The target is transthyretin from Mormyridae, a family of fishes, and the binder is a nanobody whose residues are numbered sequentially along the chain shown.

Target sequence: MTRTALSLLAAITVLFCDATPEDYKTCPLMVKVLDAVSGLPASAVKLEAYRHTDNNWSLIQEGATDNTGEVHGLIEEKDFVPGLYKVVFQTKAYWKSKDQEAFHETAEVIFTAHGQGHRHYTLALLLSPYSYSTTAVVTNPQE

Starting nanobody: QVQLQESGGGLVQPGGSLRLSCAASGTDYKIYAMGWYRQAPGKERELVASIFGEDDIKYAESVEGRFTISRDNVKNTLYLQMNSLKPEDTAMYYCRDYSYGSWGQGTQVTVSS

Predicted starting complex, target first:
């Protein structure tokens, strides 16, 4: 009863995604941010997602990671057209909140979506004060 | 998952005040980053105020000095105190959670004499 009621309410308000195993099927663009110093998710990391249009970066959405290091609902499936995208993570502010000096002002992930058909993307980011690494998990929403 | 419910809107005269509330609920949900937006008839939804973490607060120029965003993490509620209201503040007001991208259904604020 309670799970069913919560799922129905969530379905009404979250047409886009949540943090369950089904997220990769309904969230075309996700992020996952990990803190390499603590070994825990990096929460409250601010970020901005952009699409390149008309020779400019047009803001799609601002976001912040939750307590699992994830942001949901950055873009809806219907709006996730083929093109050049950028996600900017405000990583120095994150480290400042941890009383850590950091080298990079931001971490940026620039990628082309849908070069071979429509795909879903998770941008994984591993943060350290003086380095970061990123990788993509790319899935087919039909599978 | 998170559910958002706005309340506190209404009809008020110019110069008056209103306090909007946004109750957030969900499994293990805590407020990390949220904002208030508004949409006037025929216009795009615009940011009014946002709060990220403990002290990263931003306001639209049109409301700075008159509106105050705040939160109560025990009640899991975001607030917008609106003072010195003007007819230009008339809009549907929405709260938004930046981690889940959720929106509430909105609460109407109407400022007229």
């Amino acid at each position: 009863m309670t799970r069913t009621a919560l799922s129905l309410l969530a379905a009404i308000t979250v047409l886009f995604c949540d943090a369950t195993p089904e997220d990769y099927k309904t969230c075309p663009l996700m992020v996952k941010v990990l803190d390499a110093v603590s070994g825990l998710p990096a929460s409250a990391v601010k970020l901005e997602a952009y699409r390149h249009t008309d020779n400019n970066w047009s803001l799609i959405q601002e976001g912040a990671t939750d307590n699992t290091g994830e942001v949901h609902g950055l873009i809806e499936e219907k709006d996730f057209v083929p093109g050049l995208y950028k996600v900017v993570f405000q990583t120095k502010a994150y480290w400042k909140s941890k009383d850590q000096e950091a080298f990079h002002e931001t971490a940026e992930v620039i990628f082309t979506a849908h070069g071979q058909g429509h795909r879903h993307y998770t941008l994984a980011l591993l943060l350290s004060p003086y380095s970061y690494s990123t990788t993509a998990v790319v899935t087919n929403p039909q599978e | 998952q998170v559910q958002l419910q706005e309340s506190g809107g209404g009809l008020v005269q110019p110069g008056g005040s209103l306090r909007l509330s946004c109750a957030a609920s969900g499994t293990d949900y805590k407020i990390y980053a949220m904002g208030w937006y508004r949409q006037a008839p025929g216009k795009e939804r615009e940011l009014v105020a946002s709060i990220f973490g403990e002290d990263d607060i931003k306001y639209a120029e049109s409301v700075e000095g008159r509106f105050t965003i705040s939160r109560d993490n025990v009640k899991n509620t975001l607030y917008l105190q609106m003072n010195s209201l003007k007819p230009e503040d008339t809009a549907m007001y929405y709260c938004r959670d930046y981690s889940y991208g959720s929106w509430g259904q909105g609460t109407q604020v109407t400022v007229s004499s």

Everything below is computed rather than measured: the structures are predicted, and each change in binding reflects how a structure prediction model rates the interface of that variant.

Variant Gly101→Met on the binder; affinity is predicted to increase greatly relative to the running best, which at this point is the starting design. Position 101 sits in the CDR3 loop, where glycine has no side chain to offer and makes no steady contact with the target. Methionine lies against target residues Gln61, Glu62, Gly73 and Leu74. The pose shifts too: the binder's Tyr32 gains a hydrogen bond to Ser43, and its Arg96 now hydrogen-bonds to the backbone of Glu62 but no longer packs against Gln61. A likely reason for the gain is that a long, flexible, hydrophobic side chain fills space that glycine leaves empty. Met101 is carried forward.

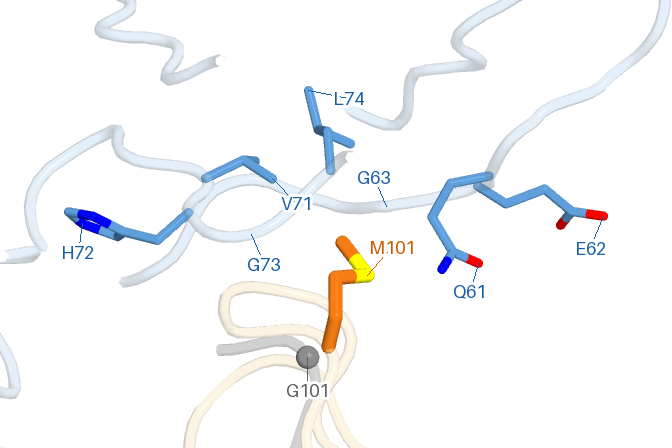
Close-up of Gly101→Met, with the old side chain in gray, the new one in orange and target residues including Gln61, Glu62, Gly73 and Leu74 in blue. Throughout, dashed lines are the polar contacts of just the one model drawn; only those that persist from model to model count as bonds in the text.

Once Tyr32→Leu + Tyr100→Val is introduced, the interaction between this binder and the target is predicted to weaken greatly. Tyr32, in CDR1, had been hydrogen-bonded to the target's Ser43 and packed against Ser43, Ala44, Asp66 and Asn67. Tyr100, in CDR3, had been resting on His72. The new side chains cannot be placed reliably, so their own contacts can't be read. Both substitutions swap an aromatic ring with a hydroxyl for a smaller, purely aliphatic group, which probably suits these polar surroundings less well. The pair was tested together, so the blame can't be divided. The design with Met101 remains the running best.

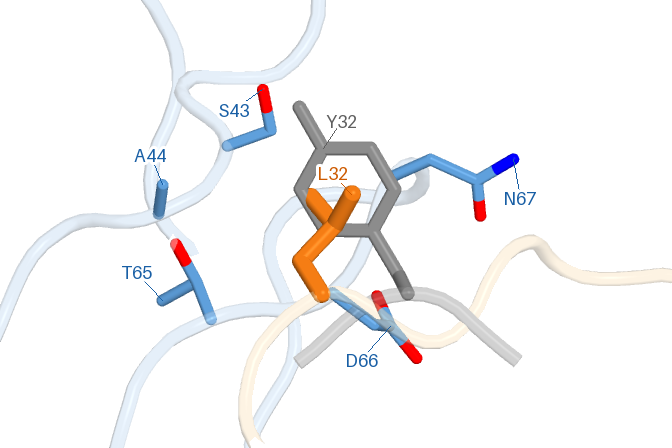
Close-up of Tyr32→Leu, with target residues Ser43, Ala44, Thr65, Asp66 and Asn67 drawn.

Looking at Ser99→Tyr + Tyr100→Leu, the predicted binding verdict is strongly unfavorable. These are neighbors in CDR3. Ser99 uses its side chain to hydrogen-bond to the backbone of the target's Ala64 and Asp66, while its own backbone bonds with that of His72. Tyr100 packs on His72. Neither replacement settles into a dependable position. Tyrosine is much bulkier than serine, and leucine has no polar group, so either change could plausibly do harm; this variant doesn't say which one does. Neither is kept.

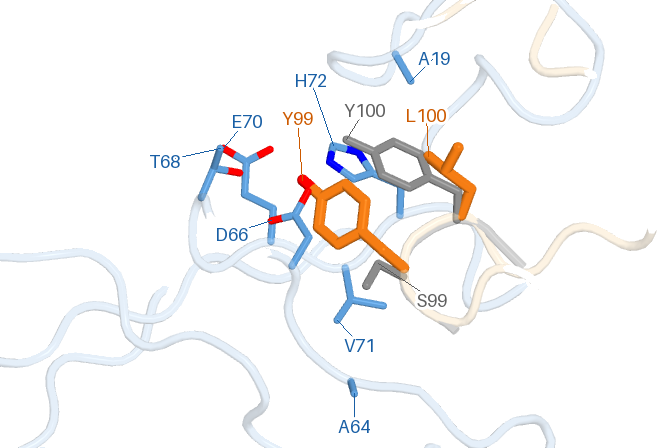
Close-up of Ser99→Tyr and Tyr100→Leu, laid onto the earlier design's pose, with target residues including Ala64, Asp66 and His72 drawn.

Variant Lys30→Glu + Tyr98→Phe on the binder; affinity is predicted to increase relative to the running best. Lys30, in CDR1, had no steady contact with the target, and Glu30 does little more than graze Asn67. In CDR3, Tyr98 had packed on Gly63; Phe98 loses that packing but keeps the backbone-to-backbone hydrogen bond with Ala64. The wider pose moves as well. The binder's Phe52 now also packs on Glu62 and Gly63, and Tyr32 reaches Ala64 while giving up its contacts with Ser43 and Asp66. The direct contacts of the two new residues don't explain the gain, and neither can be credited alone. Both are carried forward.

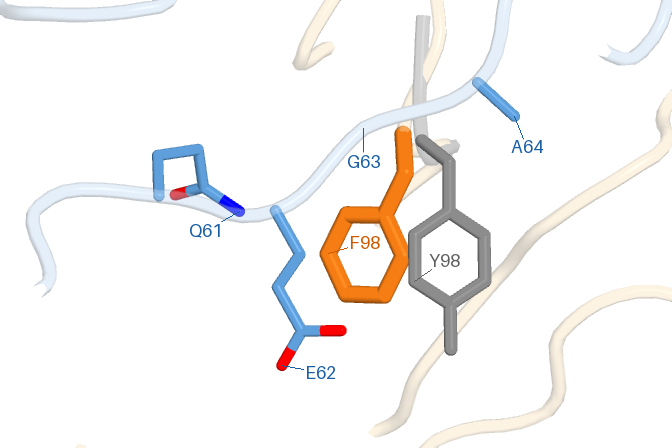
Close-up of Tyr98→Phe, with target residues Gln61, Glu62, Gly63 and Ala64 drawn.

Once Tyr100→Leu is introduced, the interaction between this binder and the target is predicted to weaken greatly. Here the CDR3 substitution stands alone. In the running best, Tyr100 hydrogen-bonds to the target's Asp66 and packs on both Asp66 and His72. Leucine has no confidently predicted position. It can't form a side-chain hydrogen bond, and it has no aromatic ring to set beside His72, which probably accounts for the loss. Tyr100 stays.

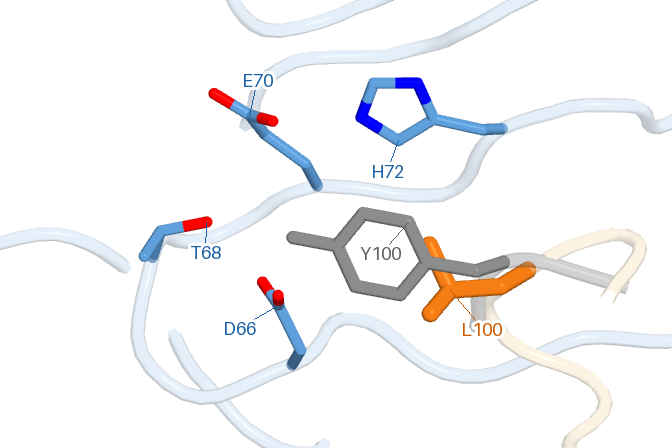
Close-up of Tyr100→Leu, laid onto the earlier design's pose, with target residues Asp66, Thr68, Glu70 and His72 drawn.

Looking at Tyr29→Val + Ser99→Asn, the predicted binding verdict is strongly unfavorable. Tyr29, in CDR1, packs on the target's Asp66. Ser99 packs on Asp66 too, and also hydrogen-bonds to the backbone of Ala64. Where the new side chains end up is uncertain. Asparagine is polar like serine, but larger, so it may not fit where serine does; valine is much smaller than tyrosine and has no polar group. The two effects can't be separated, and the running best is unchanged.

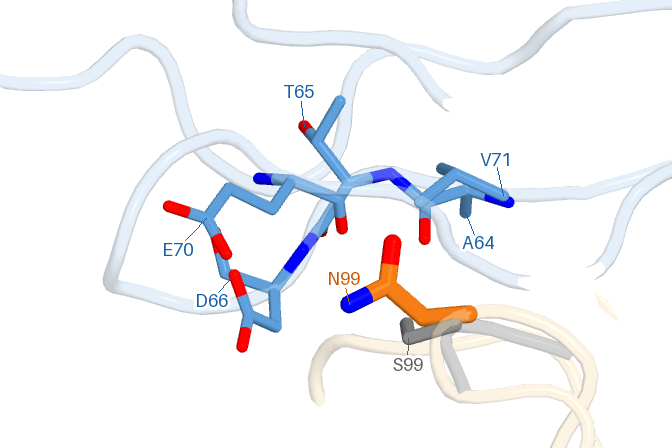
Close-up of Ser99→Asn, laid onto the earlier design's pose, with target residues Ala64, Thr65, Asp66, Glu70 and Val71 drawn.

Variant Ser99→Ala on the binder; affinity is predicted to decrease greatly relative to the running best. This is a small, isolated change in CDR3. Alanine still packs on the target's Asp66 and keeps the backbone-to-backbone hydrogen bond with His72. What goes is the side-chain hydrogen bond to the backbone of Ala64. Contacts elsewhere suffer too, as Tyr32 comes off Ala64 and Phe52 comes off Glu62 and Gly63, although Met101 gains Leu74. The missing hydroxyl is the most likely cause. Serine is retained.

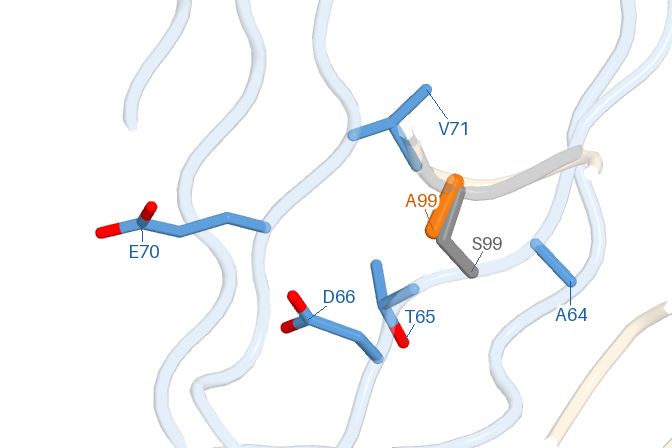
Close-up of Ser99→Ala, with target residues Ala64, Thr65, Asp66, Glu70 and Val71 drawn.

Once Asp56→Met is introduced, the interaction between this binder and the target is predicted to weaken greatly. Asp56, in CDR2, forms a salt bridge with the target's Lys46. Methionine makes only faint contact, with Ala44 and Ser97. An uncharged side chain can't pair with a lysine, and that lost attraction is the simplest explanation. Asp56 remains in place.

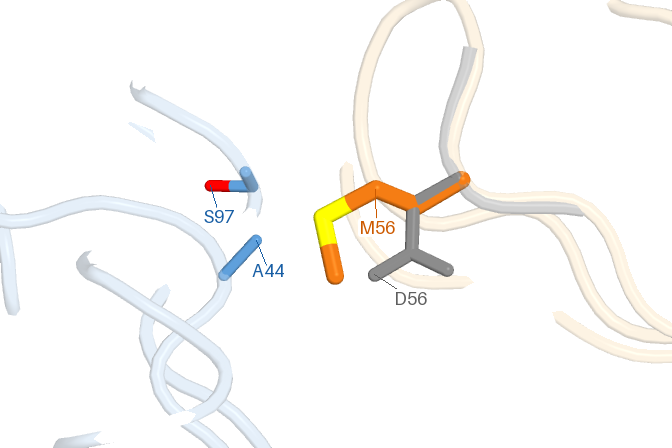
Close-up of Asp56→Met, with the old binder laid onto the new pose and target residues Ala44 and Ser97 drawn.

Looking at Lys58→Ala + Ser99→Trp, the predicted binding verdict is strongly unfavorable. Lys58, in CDR2, has a mixed role: it forms a salt bridge with the target's Glu62 but lies near the like-charged Lys46. Alanine would remove both the attraction and the repulsion. Tryptophan, meanwhile, puts a very large ring system where the small Ser99 had bonded to the backbone of Ala64. The predicted placement of both is unreliable. Size at position 99 may well matter here, but the loss of Lys58 can't be ruled out as a cause. Neither substitution is adopted.

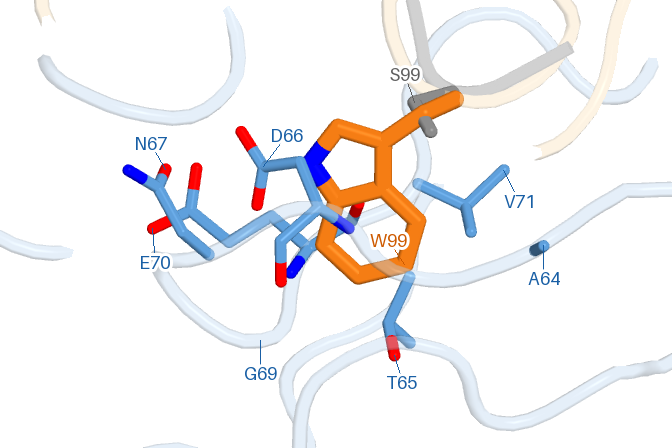
Close-up of Ser99→Trp, laid onto the earlier design's pose, with target residues including Ala64, Asp66 and Val71 drawn.

Variant Ser99→Lys + Tyr100→Lys on the binder; affinity is predicted to decrease greatly relative to the running best. Two long, positively charged side chains replace the CDR3 pair that bonds to the target's Ala64 backbone and to Asp66. A lysine might be expected to attract Asp66, yet no trustworthy position emerges for either one. Perhaps the added charge doesn't make up for the lost serine hydroxyl and tyrosine ring, though the joint test can't show which loss matters more. The running best still has Ser99 and Tyr100.

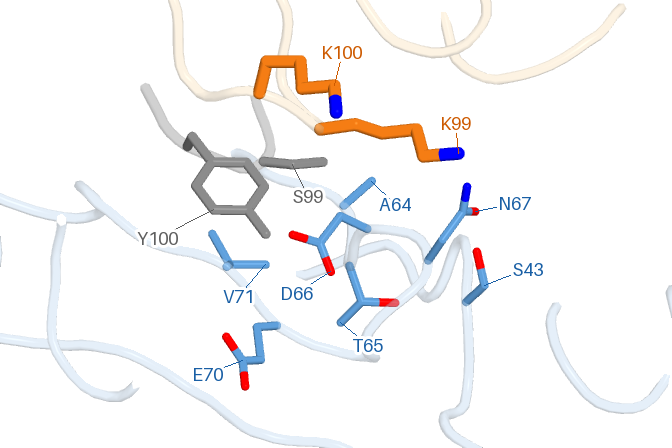
Close-up of Ser99→Lys and Tyr100→Lys, with target residues including Ser43, Ala64, Asp66 and Asn67 drawn.

Once Phe98→Val + Ser99→Tyr is introduced, the interaction between this binder and the target is predicted to weaken greatly. Phe98 meets the target through a backbone-to-backbone hydrogen bond with Ala64, and Ser99 adds a side-chain bond to that same residue's backbone. Neither new side chain is placed with confidence. The bulk of tyrosine at 99 is a plausible problem, but valine's part in the result remains open. Phe98 and Ser99 both stay.

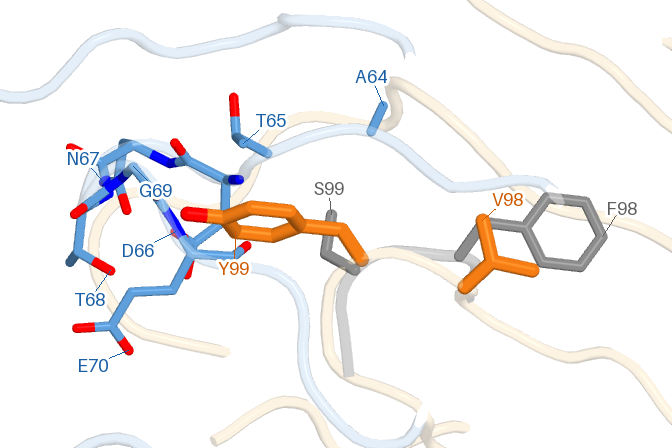
Close-up of Phe98→Val and Ser99→Tyr, laid onto the earlier design's pose, with target residues including Ala64, Asp66 and Asn67 drawn.

Looking at Tyr29→Leu + Phe98→Val, the predicted binding verdict is strongly unfavorable. This time Ser99 is untouched. Tyr29 had packed on the target's Asp66, and leucine offers no polar group to that charged residue, which may contribute. Phe98's recorded contact runs through its backbone, so it doesn't explain why a smaller side chain there would hurt. The pose of both replacements is doubtful, and the running best is kept as it was.

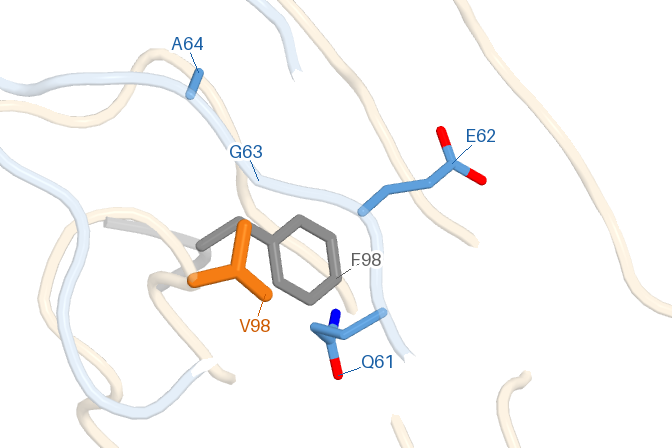
Close-up of Phe98→Val, laid onto the earlier design's pose, with target residues Gln61, Glu62, Gly63 and Ala64 drawn.

Variant Glu30→Leu on the binder; affinity is predicted to be matched to the running best. In CDR1, Glu30 makes only marginal contact with the target's Asn67, and leucine does the same. Nearby, Tyr29 picks up some packing on Asn67, with no clear benefit. A side chain that touches so little of the target probably has little influence, whether charged or hydrophobic. The running best keeps Glu30.

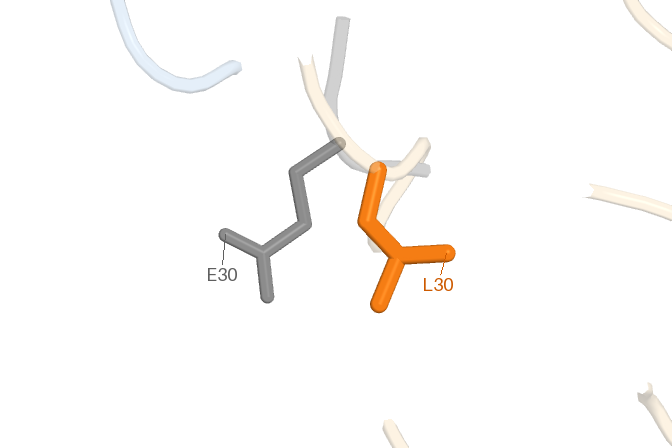
Close-up of Glu30→Leu, with no target residue close enough to be drawn.

Once Phe52→Asn + Ser99→Thr is introduced, the interaction between this binder and the target is predicted to weaken greatly. Phe52, in CDR2, covers the target's Lys46, Glu62, Gly63 and Ala64, a broad contact that the smaller, polar asparagine is unlikely to replace. Threonine keeps a hydroxyl at 99 but adds a methyl group. Neither can be positioned with confidence, and it isn't clear whether the lost ring, the extra methyl or both are responsible. Both original residues remain.

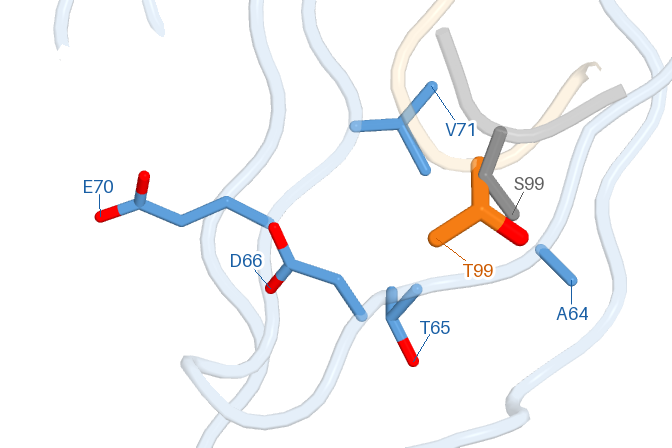
Close-up of Ser99→Thr, with target residues Ala64, Thr65, Asp66, Glu70 and Val71 drawn.

Looking at Tyr100→His, the predicted binding verdict is neutral. Histidine keeps the hydrogen bond to the target's Asp66 and the packing on His72, giving up only the packing on Asp66. Like tyrosine, it is aromatic and can hydrogen-bond, which probably explains why it holds level. With no predicted gain, the running best keeps Tyr100.

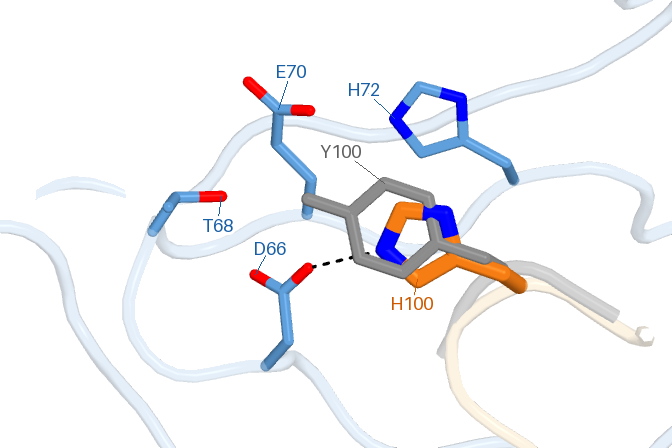
Close-up of Tyr100→His, with target residues Asp66, Thr68, Glu70 and His72 drawn.

Variant Tyr29→Gln + Ala33→Tyr on the binder; affinity is predicted to increase relative to the running best. Both positions are in CDR1. Gln29 still packs on the target's Asp66, and adds packing on Asn67 and a hydrogen bond to its backbone. Ala33 had scarcely met Ala64; Tyr33 packs on Lys46, Gly63 and Ala64 and hydrogen-bonds to Glu62. Phe52 gives up Glu62 and Gly63 but gains Ala44. The larger, aromatic Tyr33 and the polar Gln29 both plausibly help, though their shares are unknown. Both are carried forward.

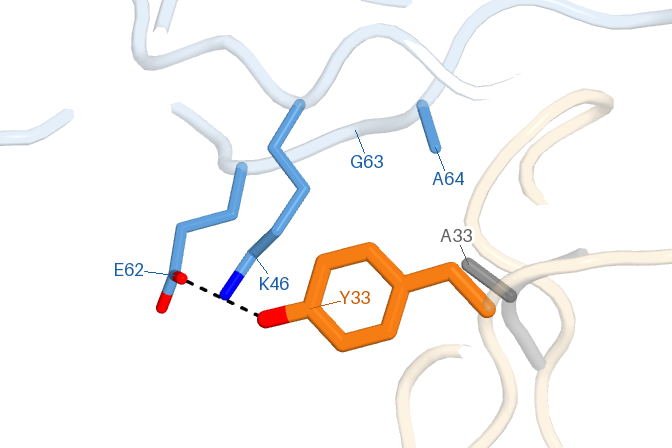
Close-up of Ala33→Tyr, with target residues Lys46, Glu62, Gly63 and Ala64 drawn.

Once Phe98→Trp + Ser99→Asp is introduced, the interaction between this binder and the target is predicted to weaken greatly. Ser99 still bonds to the backbone of the target's Ala64 through its side chain, and to that of His72 through its own backbone. Aspartate brings a negative charge to this spot, close to the target's Asp66, and repulsion may follow. Tryptophan also enlarges position 98. Neither new side chain has a dependable pose, and the effects can't be told apart. Neither is kept.

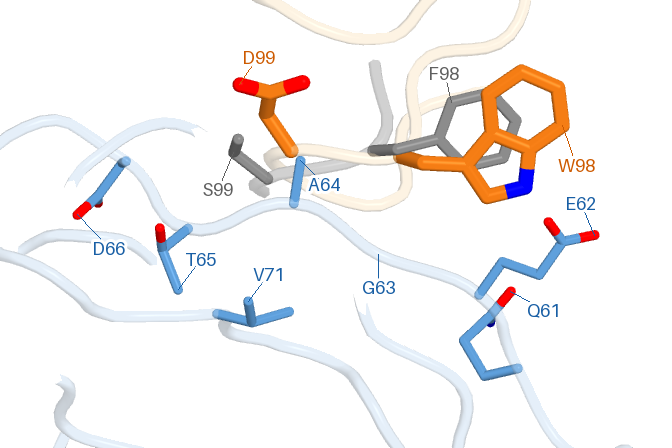
Close-up of Phe98→Trp and Ser99→Asp, with target residues including Gln61, Gly63, Ala64 and Asp66 drawn.

The overall best is therefore the design carrying Tyr29→Gln, Lys30→Glu, Ala33→Tyr, Tyr98→Phe and Gly101→Met, with predicted binding far better than the start.

Final nanobody: QVQLQESGGGLVQPGGSLRLSCAASGTDQEIYYMGWYRQAPGKERELVASIFGEDDIKYAESVEGRFTISRDNVKNTLYLQMNSLKPEDTAMYYCRDFSYMSWGQGTQVTVSS

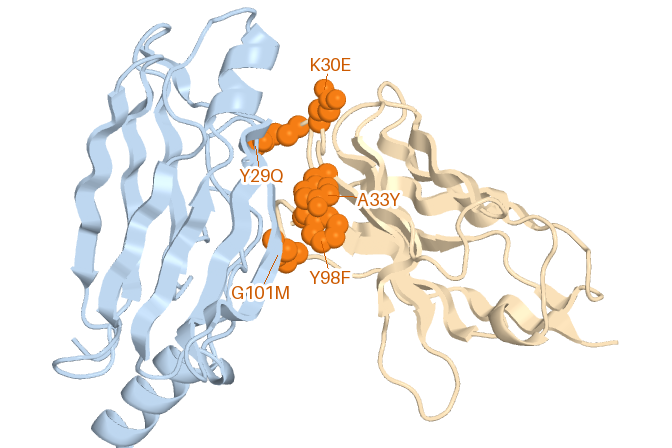
The whole final complex, with the target in pale blue, the binder in pale orange and the side chains that differ from the start shown as orange spheres.

What this target wants, as far as the predictions go, is a CDR3 that fits closely along Ala64, Asp66 and His72. They favor serine at 99, small and neutral with a hydroxyl for the Ala64 backbone. Alanine alone is costly there, and every larger or charged replacement appears in a losing variant, though always alongside another change. At 100 they favor an aromatic side chain that can hydrogen-bond to Asp66: tyrosine and histidine come out level, while leucine fails by itself. At 101, methionine is strongly preferred to glycine.

In CDR2, an acid at 56 answers Lys46, and losing that charge is predicted to hurt. Phe52 offers broad packing, but its replacement was tested only alongside a change at 99. In CDR1, the predictions favor glutamine at 29 together with tyrosine at 33, as a pair. Position 30 seems tolerant, since glutamate and leucine perform alike. Phenylalanine at 98 is best left alone, although its side chain's role is unexplained and never isolated.

The things to avoid are bulk or charge at 99, a purely aliphatic side chain at 100 and the loss of the negative charge at 56.